Tutorial: designing a minibinder for a MarR family transcriptional regulator

The target is a MarR family transcriptional regulator with this sequence: MGLGETDHDQNRDPEESQKPDHFRDTWPYFWINRVNAFYTRALEKRLKPLGVDAPRWRVLISLYQQDYMSVSEVADFSTLKLNTTTKIVQRMIADGLVETRVRPTDGRVTEVCLTEKGDDLRAKALNEVYRIRDESFHNVTPAEIKTLNAILGKITTDLGRII

The starting binder is a 75-residue miniprotein: NLADKLFREFEEYEEKFEKVHETFARKLKSGEDLTDEEINRHASMEPQYLFMKALVKYVDERGGGSAAGFFARRQ

Backbone model:
Amino acid sequence: MGLGETDHDQNRDPEESQKPDHFRDTWPYFWINRVNAFYTRALEKRLKPLGVDAPRWRVLISLYQQDYMSVSEVADFSTLKLNTTTKIVQRMIADGLVETRVRPTDGRVTEVCLTEKGDDLRAKALNEVYRIRDESFHNVTPAEIKTLNAILGKITTDLGRII
Amino acid sequence: NLADKLFREFEEYEEKFEKVHETFARKLKSGEDLTDEEINRHASMEPQYLFMKALVKYVDERGGGSAAGFFARRQ
């Protein structure tokens, strides 16, 4: 079950409650926004002991999925603002989590990648993300997850056409 | 003719970007302060540099210039 509905809805004035419940059932973006907000809060809570905030995690996972990228490519893949990404990357280099190399095909492009220390931290963080996944999808079947991903993909594609 | 113009424009842009990239790469690695202006200048030039390079490479591979291959001459 998602958020549990109580058997006791006795504090609601009927006039005050007439509109919201039906609108929620027909407005998928309401639920998408809440899921993302709650996931983000859970992520931050579980990653805090590792010294990893949400933006740093987005950089870590981006570099795990794409071994070598320029800072601009990291920003695009991570969906972070460029100035924010640059400062995060600088700090991660100082912390020994990220290192630089010259792109083999172009000496005028600097690429970044995870160090061994960075990859170890990424692995610990990913374990926490998997625990969030397991807890948040406890009442959702694998078939439902597959359908959800397909639906969200279609919506994302159509939204991409109008932005 | 048009290919040779493209090659010259790329060389001019490449030279300007080299200075911008050298500053960005050094400060990124060392942790020296990168101003918003330095970050933004690098970000505005790098994609255009890469695009122009890809275009020059495409044209060069098809023999578009008036001399022997553009990249071969730079080796």

The site has two parts. One is a helical surface of the target that includes V71, L82, N83, T86, K87 and Q90, where the binder places F24, L28, D36 and I39. The other is a target loop running from T105 to V109. There the binder's first helix surrounds target R108 with E14, F17, E18 and H21, while its second helix meets target D106 with Y49 and K53.

Nothing here is measured in an experiment: both the structures and the effects on binding are computed. Each mutant is made from, and compared with, the best design so far, called the reference. All mutations are in the binder.

1. Problem: What happens with N to Q at position 40 and E to Q at position 46, both in the second helix? Solution: Predicted binding is stronger. The old side chains only graze the target, whereas Q40 hydrogen-bonds to target N83 and Q46 to the backbone of target R108. Extra reach at 40 and a hydrogen-bond donor at 46 are plausible reasons, though their shares cannot be separated. This mutant becomes the reference.

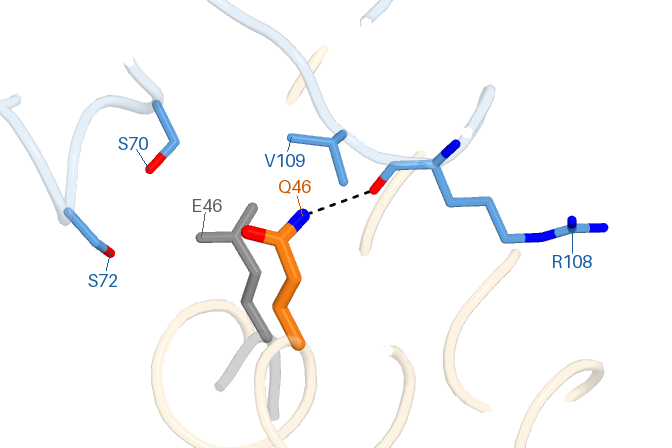
E to Q at position 46, with the old side chain gray, the new one orange, and target S70, S72, R108 and V109 blue. Throughout, dashed lines are the polar contacts of just the one model drawn; some don't hold up in repeat predictions, and the text doesn't count them.

2. Problem: What follows from E to D at position 22, G to R at position 69 and A to R at position 72? Solution: Predicted binding is essentially unchanged, and the reference stays. These positions, in the first helix, a loop and the third helix, have no lasting target contact before or after. Binder Y49 loses its hydrogen bond to target R108, apparently at little cost.

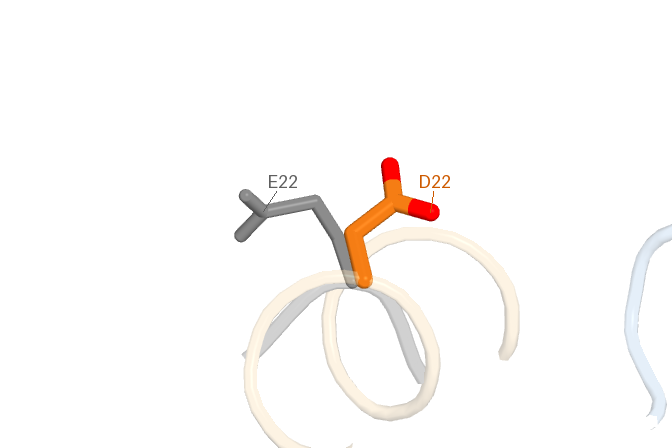
E to D at position 22, with no target residue near enough to draw.

3. Problem: How does the binder respond to K to F at position 27, Q to P at position 40 and Y to L at position 49? Solution: Predicted binding is much weaker, and the mutant is dropped. In the reference, the K27 backbone hydrogen-bonds to target Q90, Q40 to target N83, and Y49 to target D106 and R108. The mutant cannot be placed reliably, so its contacts are unknown. Proline may disrupt the second helix, and leucine lacks tyrosine's hydroxyl.

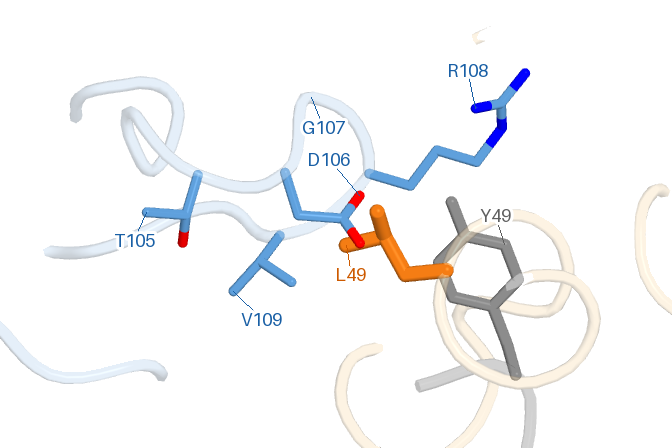
Y to L at position 49, overlaid on the reference pose, with target T105 through V109.

4. Problem: What comes of I to M at position 39 and K to R at position 53, in the second helix? Solution: The predicted effect is strongly negative, so neither is kept. M39 still rests against target N83 and T86 but leaves L82, and the backbone of binder L34 loses its hydrogen bond to target K87. R53 preserves the salt bridge to target D106 and adds a bond to the T105 backbone. Suspicion therefore falls on the flexible methionine, without proof.

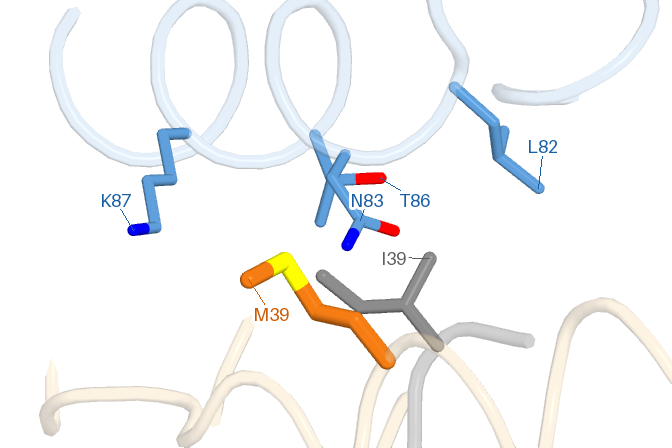
I to M at position 39, beside target L82, N83, T86 and K87.

5. Problem: What about E to Y at position 18 with I to T at position 39? Solution: Predicted binding is reduced, and the reference stands. Tyrosine lies against target R108 but cannot replace glutamate's salt bridge. The smaller, more polar threonine keeps target L82 and N83 but loses T86. Either loss could matter.

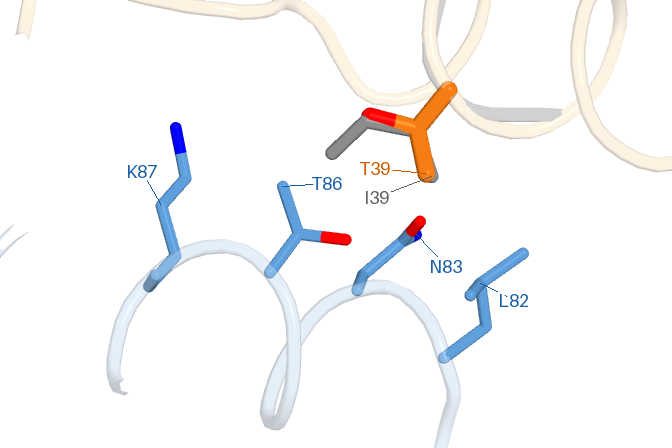
I to T at position 39, with target L82, N83, T86 and K87.

6. Problem: How do E to F at position 18 and A to V at position 43 fare? Solution: This is a far poorer predicted binder and is set aside. Again a ring lies against target R108 where an acid paired with it. In the second helix, V43 presses on target L82, which alanine only brushed. The missing salt bridge is a likely cost, though valine, which helices accommodate less readily than alanine, may contribute.

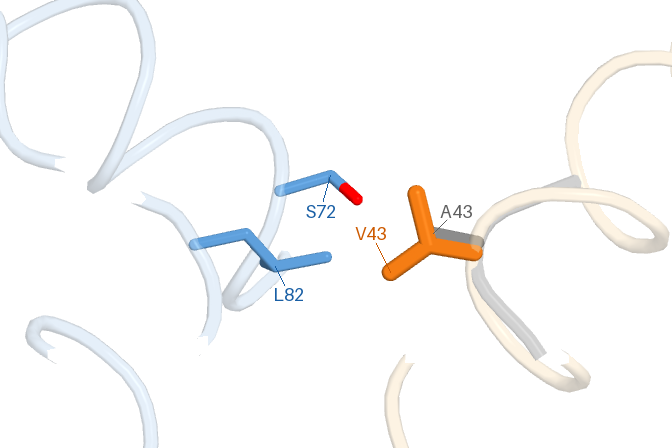
A to V at position 43, near target S72 and L82.

7. Problem: What results from F to S at position 17, L to E at position 50 and K to Q at position 53? Solution: The combination is computed to be highly unfavorable and is discarded. Serine gives up most of the ring's contact with target R108. Position 50 trades packing on target V109 for a negative charge near target D106, while Q53 loses the salt bridge to that same aspartate. The binder shifts, perhaps through repulsion, and its H21 loses hydrogen bonds to target R108 and T110.

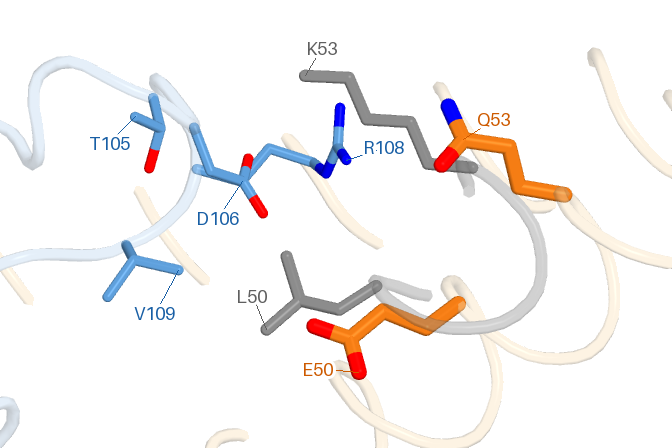
L to E at position 50 and K to Q at position 53, with target T105, D106, R108 and V109.

8. Problem: What is the effect of L to A at position 2 and V to A at position 56? Solution: Predicted binding stays about level, and the reference is retained. Neither position, in the first and second helix respectively, engages the target steadily with either side chain.

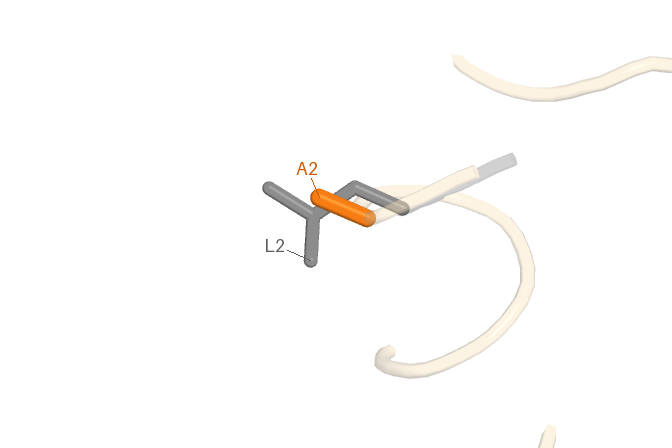
L to A at position 2, with no target residue within drawing range.

9. Problem: Where do D to Q at position 33 and L to H at position 50 lead? Solution: Predicted binding is weaker, so both are left behind. In the binder's loop, Q33 loses the salt bridge to target K87, although binder D36 forms one instead. H50 keeps contact with target V109 and hydrogen-bonds to D106, but binder Y49 and K53 lose contacts with that aspartate. Histidine may be displacing more useful partners.

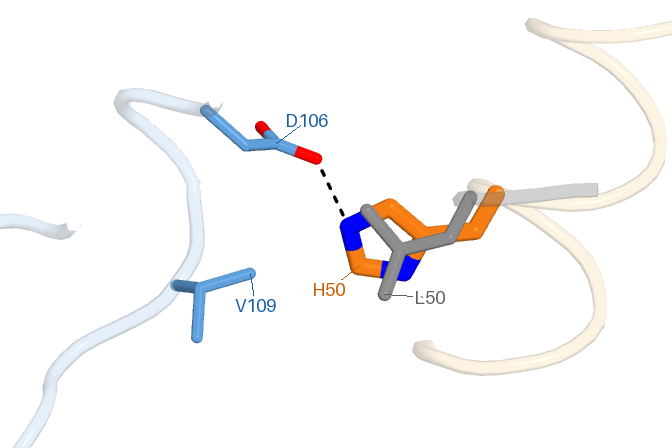
L to H at position 50, beside target D106 and V109.

10. Problem: What happens with E to D at position 18, Y to R at position 49 and V to A at position 56? Solution: Predicted binding is improved, and all three enter the reference. The shorter D18 keeps the salt bridge to target R108. R49 replaces tyrosine's hydrogen bonds with a salt bridge to target D106, while still lying against the like-charged R108. The new pairing plausibly outweighs that repulsion, but it is not tested alone. A56 stays clear of the target.

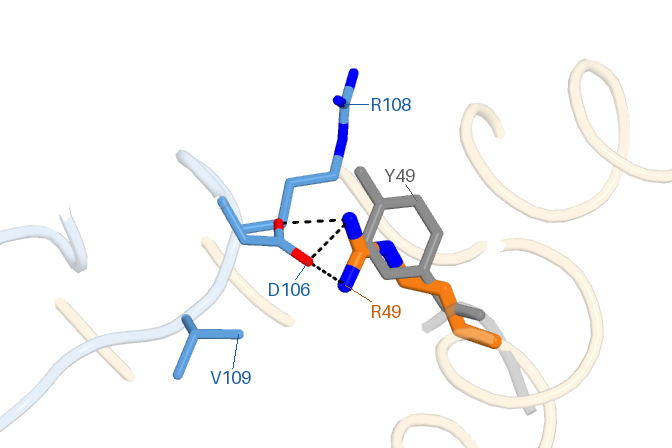
Y to R at position 49, with target D106, R108 and V109.

11. Problem: How does the design take R to A at position 8 and A to D at position 43? Solution: The predicted effect is roughly neutral, and neither is adopted. Position 8, in the first helix, has no stable target contact either way. D43 meets target L82 more fully than alanine does, but an acid probably gains little from a hydrophobic neighbor.

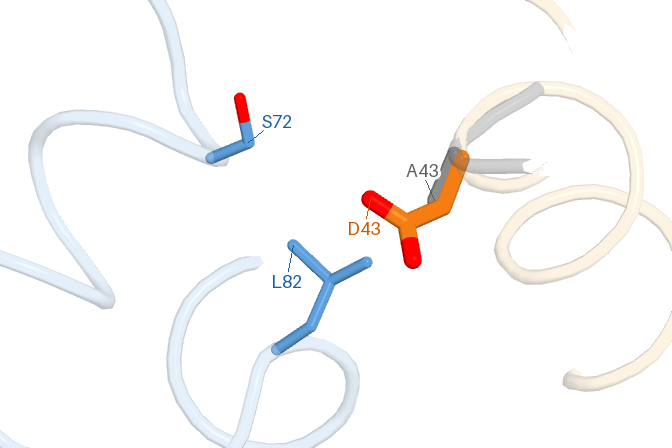
A to D at position 43, near target S72 and L82.

12. Problem: What follows from F to S at position 24 and D to N at position 36? Solution: Predicted binding is greatly reduced, and the reference holds. Beforehand, F24 covers target V71, and D36 packs against and hydrogen-bonds to target N83. No trustworthy arrangement emerges for the mutant. Removing a large hydrophobic ring seems the more drastic change, but the lost charge at 36 could also matter.

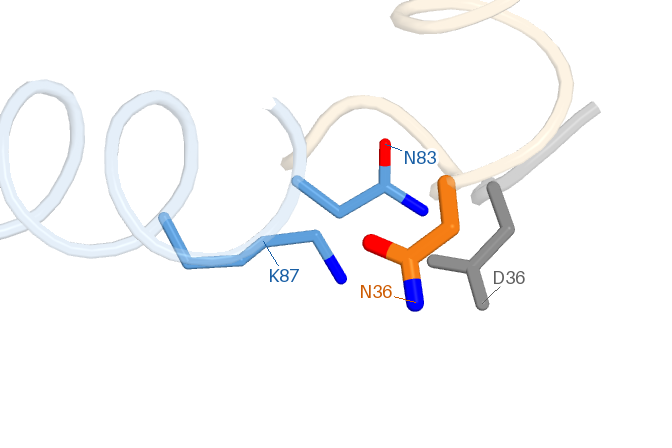
D to N at position 36, overlaid on the reference pose, with target N83 and K87.

13. Problem: What do I to E at position 39 and Q to Y at position 46 bring? Solution: They give a much poorer predicted binder, which is not kept. E39 retains target N83 but loses L82 and T86, whose nonpolar groups presumably suit isoleucine better. Y46 leans on target S72 in place of glutamine's hydrogen bond to the R108 backbone. Binder H21, L34 and D36 lose hydrogen bonds too, so both parts of the site are disturbed.

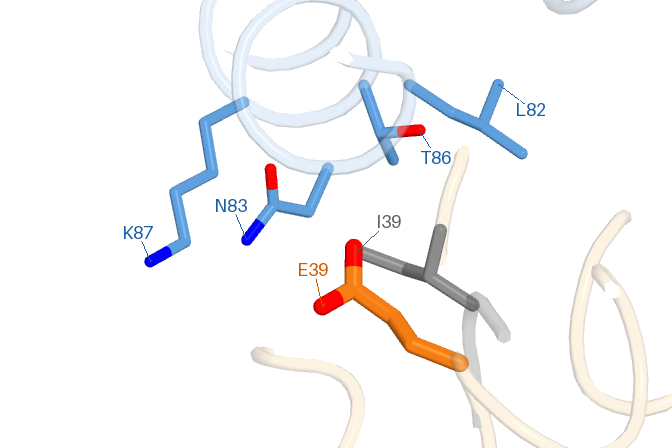
I to E at position 39, among target L82, N83, T86 and K87.

14. Problem: What about H to Q at position 21, A to D at position 43 and F to K at position 51? Solution: Predicted binding hardly moves, and the reference remains. Q21 loses histidine's bond to the target R108 backbone and its contact with V109, yet still packs against R108 and hydrogen-bonds to T110, which may suffice. D43 again meets target L82, and position 51 does not engage the target.

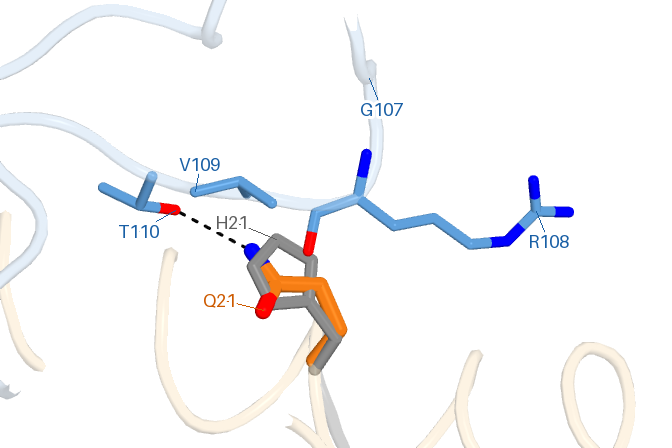
H to Q at position 21, with target G107, R108, V109 and T110.

15. Problem: How do D to T at position 33, A to V at position 43 and K to E at position 53 fare? Solution: The predicted effect is negative, and the mutant is dropped. Lysine's salt bridge to target D106 and its bond to the T105 backbone give way to one acid facing another, the likeliest cause. T33 also loses a faint contact with target K87, and V43 again sits against target L82.

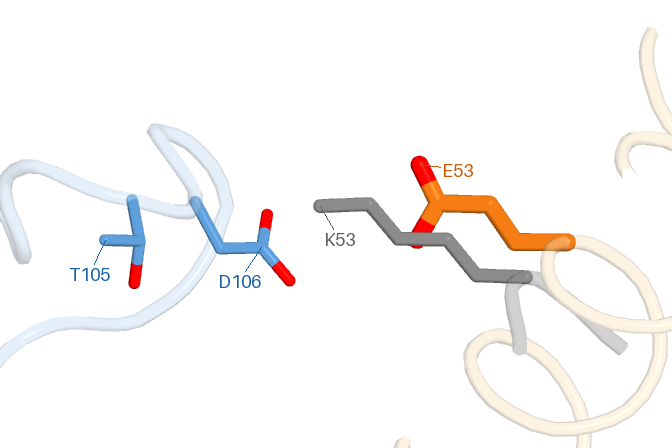
K to E at position 53, beside target T105 and D106.

16. Problem: What results from E to D at position 9 and P to S at position 47? Solution: The pair is computed to be favorable and joins the reference. Neither position holds a target contact before or after, so the contacts do not explain the gain. Removing a proline might steady the second helix near binder Q46 and R49, but that is conjecture.

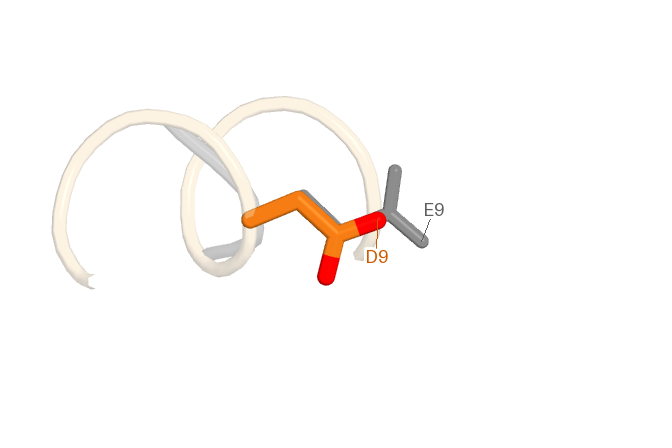
E to D at position 9, with no target residue close enough to show.

17. Problem: What comes of D to E at position 36 and L to Y at position 50? Solution: Predicted binding is about the same, so the reference stays. E36 still touches target N83 but no longer hydrogen-bonds to it. Y50 settles against target V109, which leucine only skims in this reference. The changes may offset each other, or both may be minor.

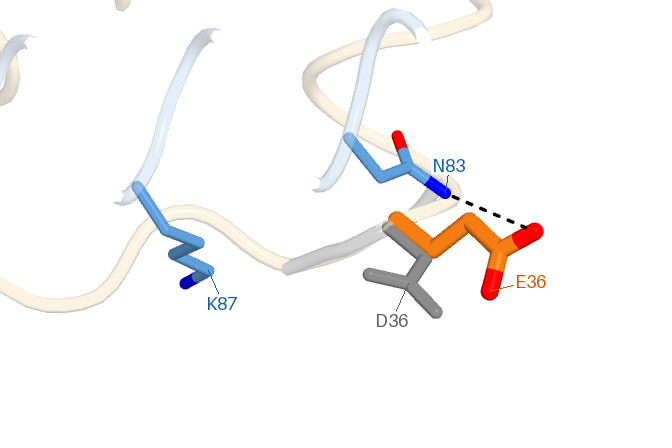
D to E at position 36, near target N83 and K87.

18. Problem: What is the effect of K to R at position 27, E to D at position 32 and I to V at position 39? Solution: Predicted binding is practically unchanged, and none is carried forward. Positions 27 and 32 keep their hydrogen bonds to target Q90, made through the binder's backbone. V39 loses target N83 but retains L82 and T86, suggesting that a smaller branched hydrophobic residue can serve.

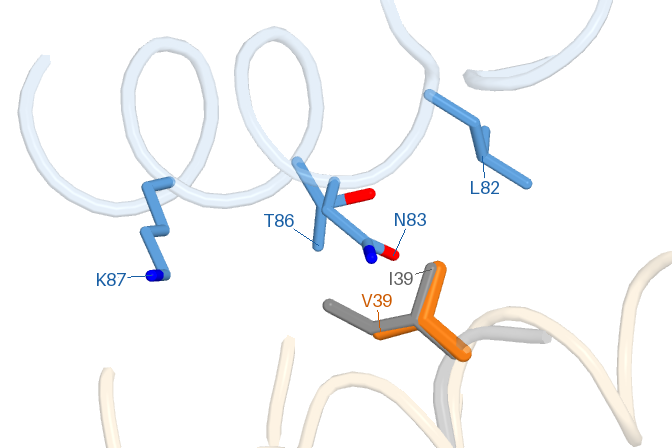
I to V at position 39, with target L82, N83, T86 and K87.

The best design overall is mutant 16, which combines the mutations from mutants 1, 10 and 16. Its predicted binding is much stronger than that of the start, and its interface is modelled with confidence. Its sequence is: NLADKLFRDFEEYEEKFDKVHETFARKLKSGEDLTDEEIQRHASMQSQRLFMKALAKYVDERGGGSAAGFFARRQ

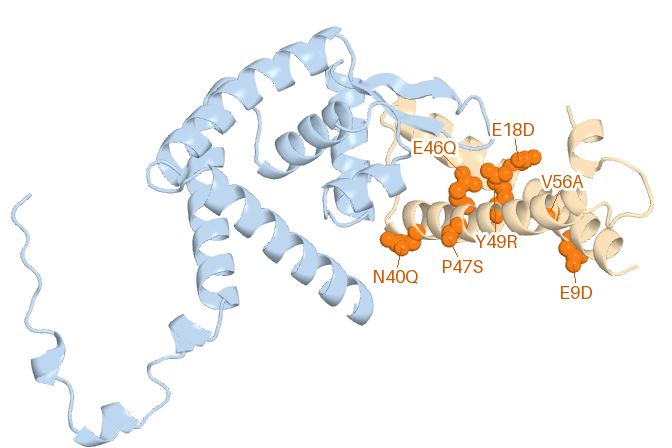
The whole final complex, with the target pale blue, the binder pale orange and side chains that differ from the start as orange spheres.

What does this target want? At its loop, the predictions favor complementary charges: an acid at binder position 18 for target R108, and R49 and K53 for target D106. Binder E14, never varied, also pairs with R108, and F17 packs against it. Glutamine at 46 reaches the loop's backbone, and either histidine or glutamine at 21 bonds to target T110.

On the helical surface, the predictions favor hydrophobic packing bordered by hydrogen bonds. Binder F24 and L28 cover target V71, while D36 and Q40 engage target N83. Position 39 takes isoleucine or valine, the only residues tried there that touch both target L82 and T86.

Because the mutations come in groups, the cautions are inferences. The predictions argue against acids at binder positions 50 and 53 beside target D106, aromatic rings replacing the acid at 18, serine replacing the rings at 17 and 24, methionine or polar residues at 39, and proline within the second helix.